Student: How can a minibinder grip a site on this bacterial DUF2267 domain-containing protein, where greasy side chains lie across helices and a glycine-rich loop, mixed with polar groups that are costly to bury unpaired?

The target: MHELVRRVSENIGISTDTADTALRIVLNFLDRDGPSDKVHELAEKLGLTDFLSAAPSGGGGLFAGLGGLVGGGAMAAFTQLSSAGLDMGEIQGLTREFVDYAREHAGSDLVDDIVGAIPGLEQFV

The starting binder: SKEREERLNKFLNLMKQFQKEAKKELEKAKSEEEQKEVIKKQIKKTIKRARKQGLTKEHIRNMLLFLLGKFVPIFADFIDEALN

Tutor: We can compare each trial's binder substitutions with the template, the best design so far. All structures and binding effects here come from computation, not measurement.

Student: Binder Phe66 sits among target Phe29, Ala74, Phe78, Ile118 and Phe124, while binder Phe71 touches the target's glycine-rich loop. Do F66L and F71H improve or spoil binding?

Tutor: Neither, by prediction. Leu66 loses target Phe29, Phe78 and Ile118, but apparently fills enough of the pocket. His71 stays against the loop.

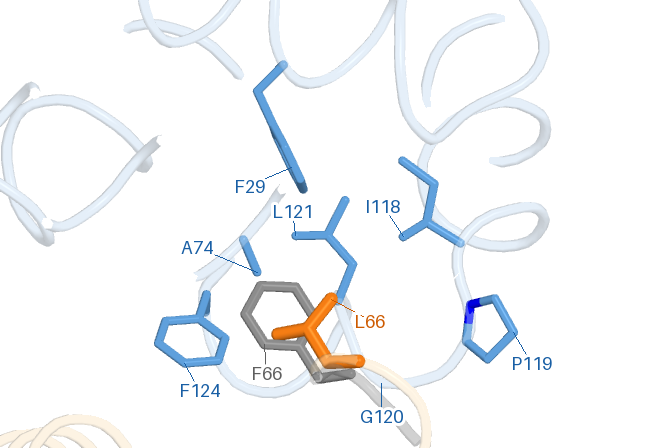
F66L beside target Phe29 and Phe124, with the old side chain gray, the new orange and target residues blue. These views use one predicted model apiece and draw its polar contacts as dashes; some don't hold up in repeat predictions, and the text doesn't count them.

Student: In the binder's first helix, Leu8 touches target Gln92 and Phe124, and Leu12 touches Phe78 and Met88. Binder Leu67 grazes target Leu69. What would you anticipate from L8T, L12A and L67M?

Tutor: Essentially no predicted change. Thr8 keeps its partners and Ala12 loses target Phe78, perhaps offset by new contacts with Met75 and Thr79.

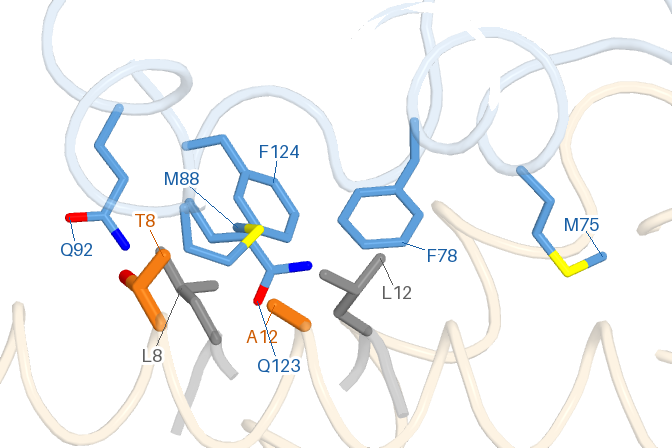
L8T and L12A near target Phe78, Met88 and Gln92.

Student: Starting again from Leu12 on target Phe78 and Met88, and Phe71 on the loop, do L12Y and F71L give better affinity?

Tutor: Yes, better predicted affinity, so both enter the template. Tyr12 adds target Met75, and Leu71 moves to target Leu62 and Phe63. Either could explain the gain.

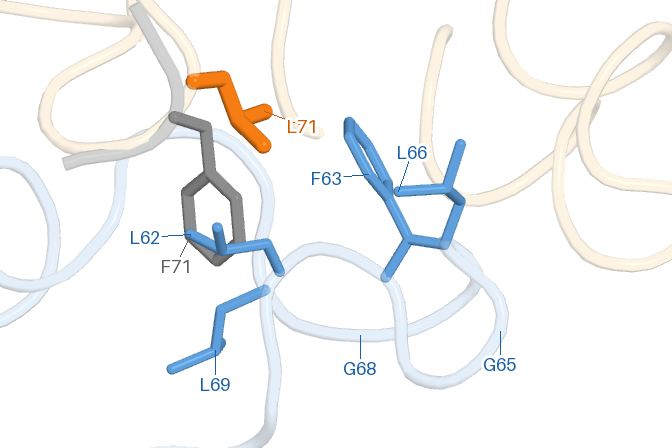
F71L beside target Leu62, Phe63, Leu66 and Leu69.

Student: Binder Phe66 occupies the pocket, and Lys70 brushes target Arg32 and Leu62. Would dropping F66W with K70L mean missing a better binder?

Tutor: No, predicted binding declines sharply. No reliable pose emerges, so tryptophan overfilling the pocket is only a guess.

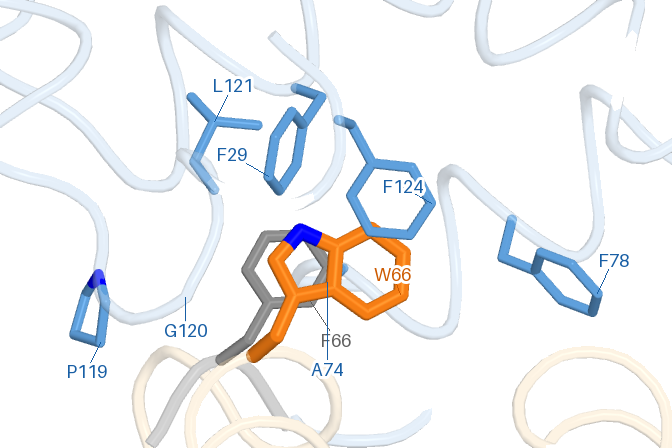
F66W among target Phe29, Phe78 and Phe124.

Student: Binder Tyr12 touches target Met75, Phe78 and Met88, and Asn62 hydrogen-bonds to target Gln123. Suppose I claim Y12V with N62Q beats the template. Do you agree?

Tutor: I disagree; it is predicted to bind worse. Valine may lack tyrosine's reach, but the placement is uncertain and either substitution could be responsible.

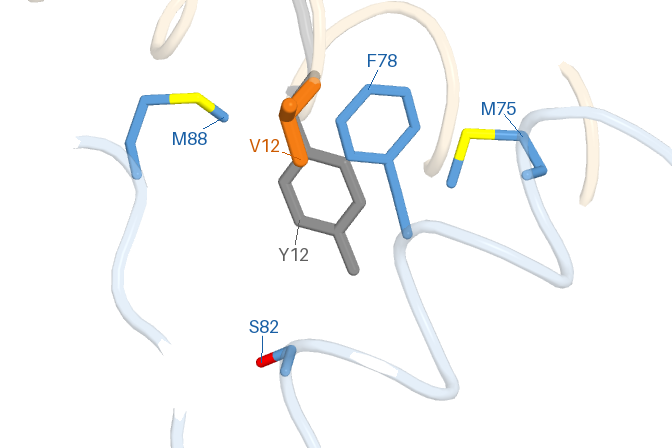
Y12V near target Met75, Phe78 and Met88.

Student: Binder Leu8 touches target Met88, Gln92 and Phe124, Met15 touches Phe78, and Gln19 hydrogen-bonds to Val70's backbone. Do L8Y, M15W and Q19V help or spoil binding?

Tutor: They spoil it in the prediction, leaving no trustworthy pose. Crowding or a lost hydrogen bond might contribute.

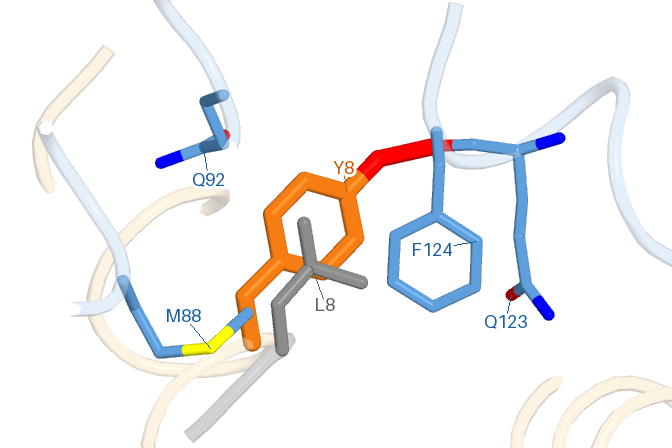
L8Y near target Met88, Gln92 and Phe124.

Student: In the binder's third helix, Met63 grazes target Gln123, and Leu67 shares a backbone hydrogen bond with target Gly71. What do you expect from M63Y and L67N?

Tutor: A predicted decline. Tyr63 meets target Gln123 and Asn67 meets Met75, but binder Phe11, Met15 and Asn62 lose contacts, which may outweigh those gains.

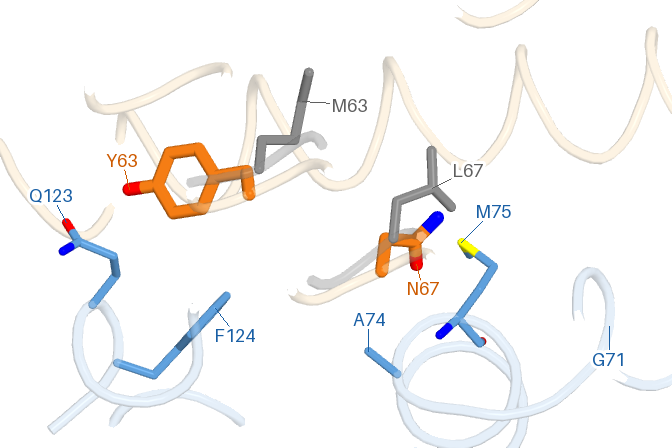
L67N and M63Y near target Gly71, Met75 and Gln123.

Student: Binder Leu8 lies against target Met88, Gln92 and Phe124, and Phe11 against Gln123 and Phe124; binder Lys23 has no steady partner. Do L8Q, F11M and K23E raise affinity?

Tutor: Yes, modelled affinity rises, and all three carry forward. The pose shifts: Gln8 hydrogen-bonds to target Gln123's backbone, Met11 keeps the old contacts, and Glu23 remains free. Binder Asn9 also bonds to target Gln92. Better polar pairing may help, though no substitution is isolated.

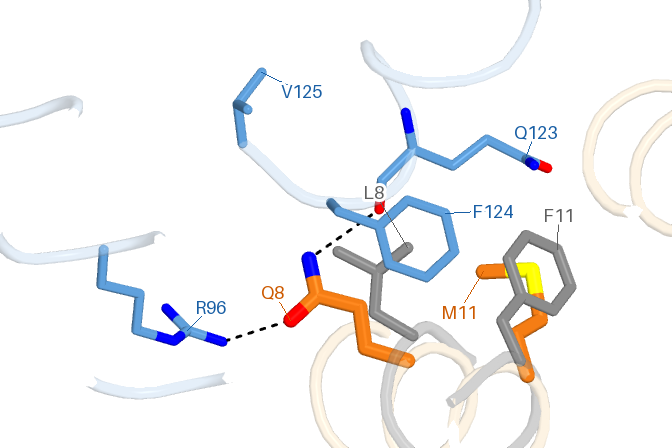
L8Q and F11M near target Gln123 and Phe124, with the old binder laid onto the new pose.

Student: With Gln8 making that backbone bond and Phe66 in the pocket, would skipping Q8M with F66V forfeit a better binder?

Tutor: No, computed binding declines. Met8 touches target Phe124 but lacks the bond, and Val66 loses target Phe29, Ile118 and Leu121. Valine may be too short where leucine suffices.

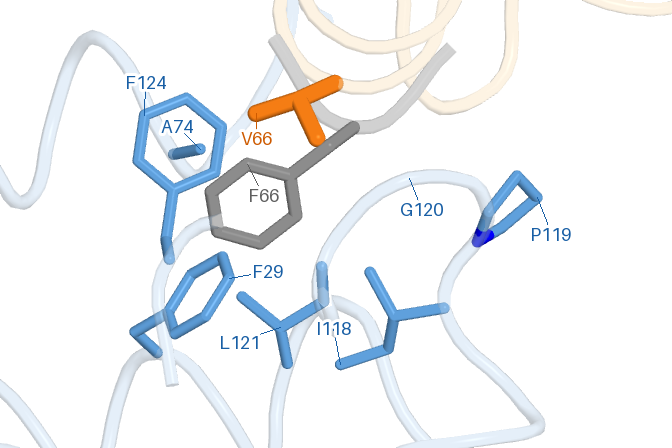
F66V among target Phe29, Ile118 and Leu121.

Student: Binder Asn62 rests on target Gln123, and Leu67 on Met75 and Phe78. My claim is that N62G with L67V binds better. Agree or disagree?

Tutor: Agree, as predicted, and this becomes the template. Gly62 makes little contact, while Val67's backbone bonds to target Gly71. The smaller residues may permit the accompanying shift in pose, which lets binder Glu5 and Gln8 hydrogen-bond to target Gln92.

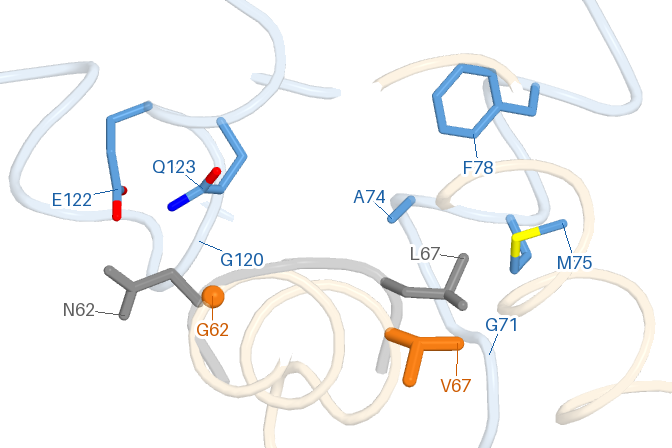
L67V and N62G near target Gly71, Met75 and Gln123.

Student: Besides those bonds, binder Glu5 forms a salt bridge with target Arg96, while Glu23 is unpaired. Do E5S, Q8Y and E23L improve or spoil binding?

Tutor: The prediction suggests neither. Ser5 bonds to target Gln92, Tyr8 to Phe124's backbone, and Leu23 touches Val70. Added packing, including Tyr8 against target Phe78 and Met88, may balance the lost salt bridge.

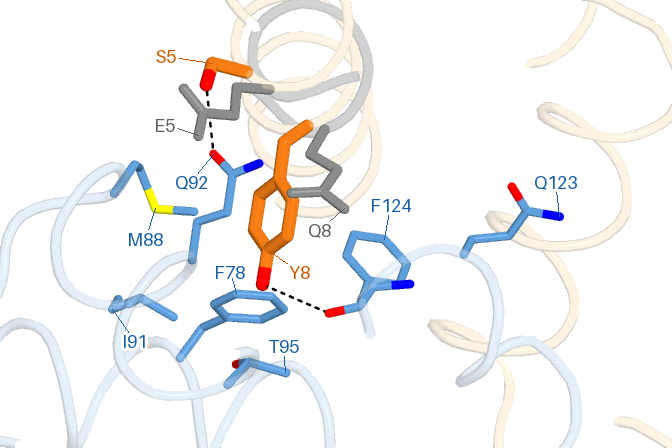
Q8Y and E5S near target Met88, Gln92 and Phe124.

Student: Binder Gln8 bonds to target Gln92 and Gln123, Tyr12 touches Phe78 and Met88, and Leu71 now touches Leu66, Leu69 and Val70. What would Q8L, Y12F and L71G bring?

Tutor: A large predicted decline. Phe12 keeps its partners, but Leu8 loses the hydrogen bonds and Gly71 only skims target Leu69. Both losses plausibly matter.

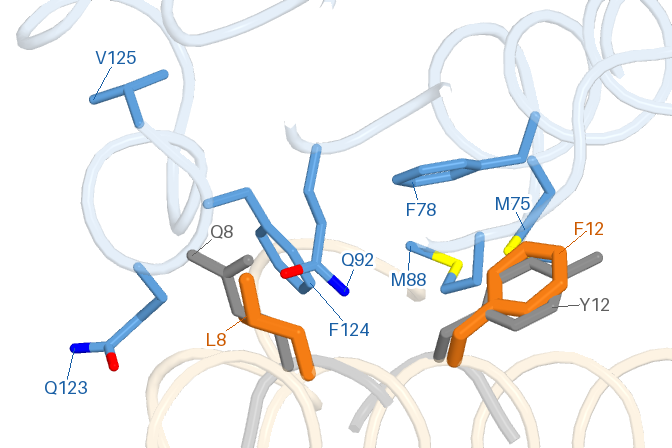
Q8L and Y12F near target Phe78, Gln92 and Gln123.

Student: Binder Glu5 pairs with target Arg96, and Gln8 with Gln92 and Gln123. Does E5N with Q8L give better affinity than the template?

Tutor: No, poorer predicted affinity. Asn5 hardly reaches target Gln92, and Leu8 packs without hydrogen bonding. Losing those polar links is the likely cost.

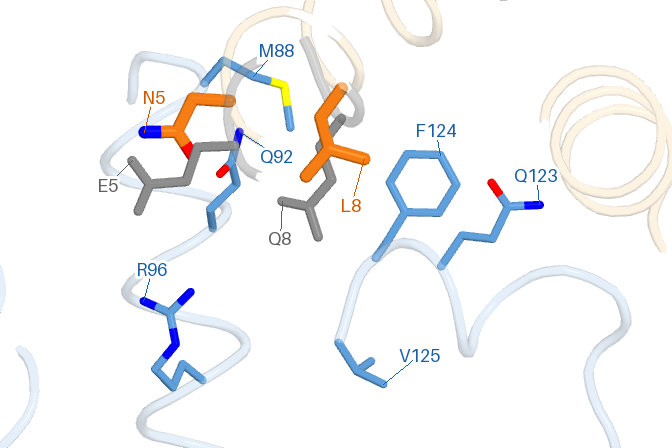
Q8L and E5N near target Gln92, Arg96 and Gln123.

Student: Binder Asn9 bonds to target Gln92, and Leu26 touches Val70. I'm tempted to drop N9K with L26A. Would I miss a better binder?

Tutor: Yes, it is predicted to bind better and becomes the template. Lys9 lies against target Met88, and Ala26 against Phe63. Binder Phe18, Gln19 and Ala22 gain contacts with target Leu62 or Phe63, so alanine may make room for the loop, although Lys9 could contribute too.

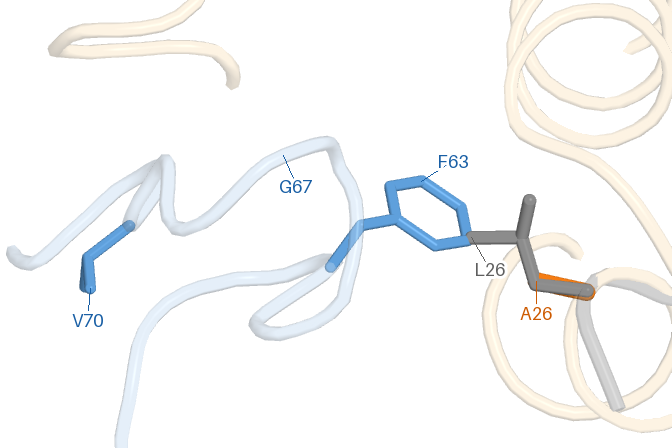
L26A beside target Phe63, Gly67 and Val70.

Student: Binder Glu23 now touches target Leu62, Met63 brushes Gln123, and Ile74 touches Leu69. I propose that E23A, M63R and I74T improve binding. Agreed?

Tutor: No, modelled binding is far worse. Weaker packing on the target loop is conceivable, but without a dependable pose, contacts cannot explain it.

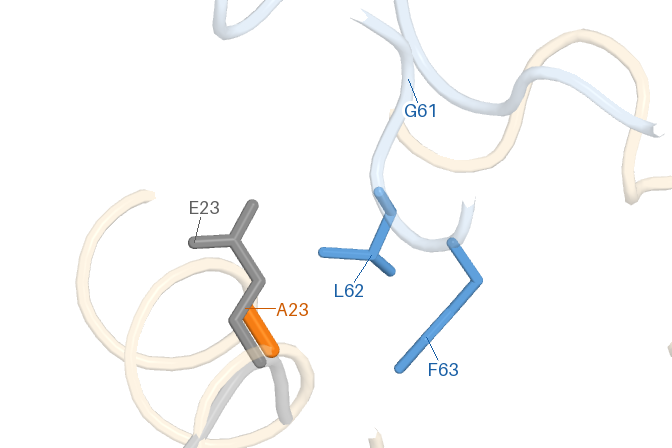
E23A near target Leu62 and Phe63, with the variant laid onto the earlier design's pose.

Student: Binder Lys9 touches target Met88, and Ala22 touches Phe63. Do K9N and A22M tend to improve or spoil binding?

Tutor: They are predicted to spoil it badly. Asn9 regains target Gln92 and Met22 meets Val70, but binder Phe18 and Gln19 lose target Leu62. Methionine's bulk may displace the loop.

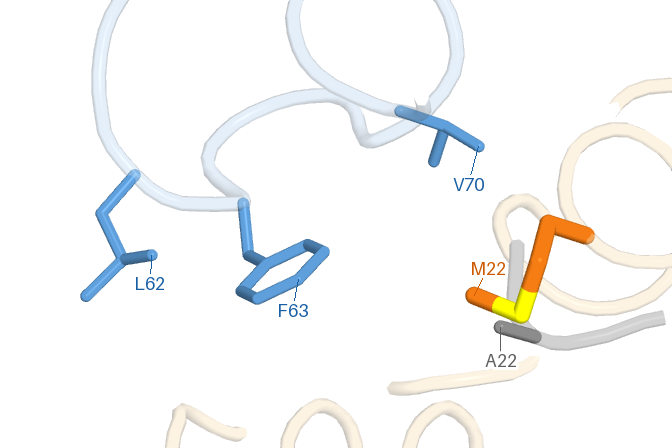
A22M beside target Leu62, Phe63 and Val70.

Student: Which design is best overall?

Tutor: The one carrying L8Q, N9K, F11M, L12Y, K23E, L26A, N62G, L67V and F71L. It has a confidently modelled interface and is predicted to bind far better than the start.

Its sequence: SKEREERQKKMYNLMKQFQKEAEKEAEKAKSEEEQKEVIKKQIKKTIKRARKQGLTKEHIRGMLLFVLGKLVPIFADFIDEALN

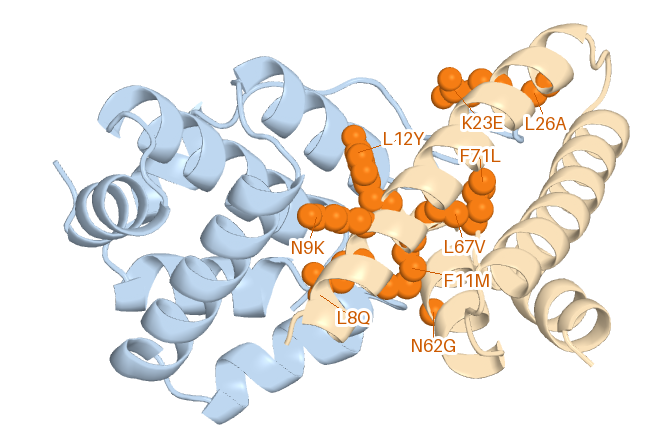
The final complex, with the target pale blue, the binder pale orange and side chains differing from the start as orange spheres.

Student: What does this target want from a binder?

Tutor: Substitutions come in groups, so individual preferences are inferences. The predictions favor binder Phe66 in the pocket around target Phe29 and Phe124, with leucine tolerated. They favor binder Met11, Tyr12 and Met15 across target Met75, Phe78, Met88 and Phe124. At the polar edge, they favor Glu5 facing target Arg96 and a hydrogen-bonding side chain at position 8. Against the target loop, they favor hydrophobic Leu71 and Ile74, with small residues at 22 and 26. They argue against tryptophan or valine at 66, glycine at 71, bulk at 22, and trading the polar links for greasy contact alone.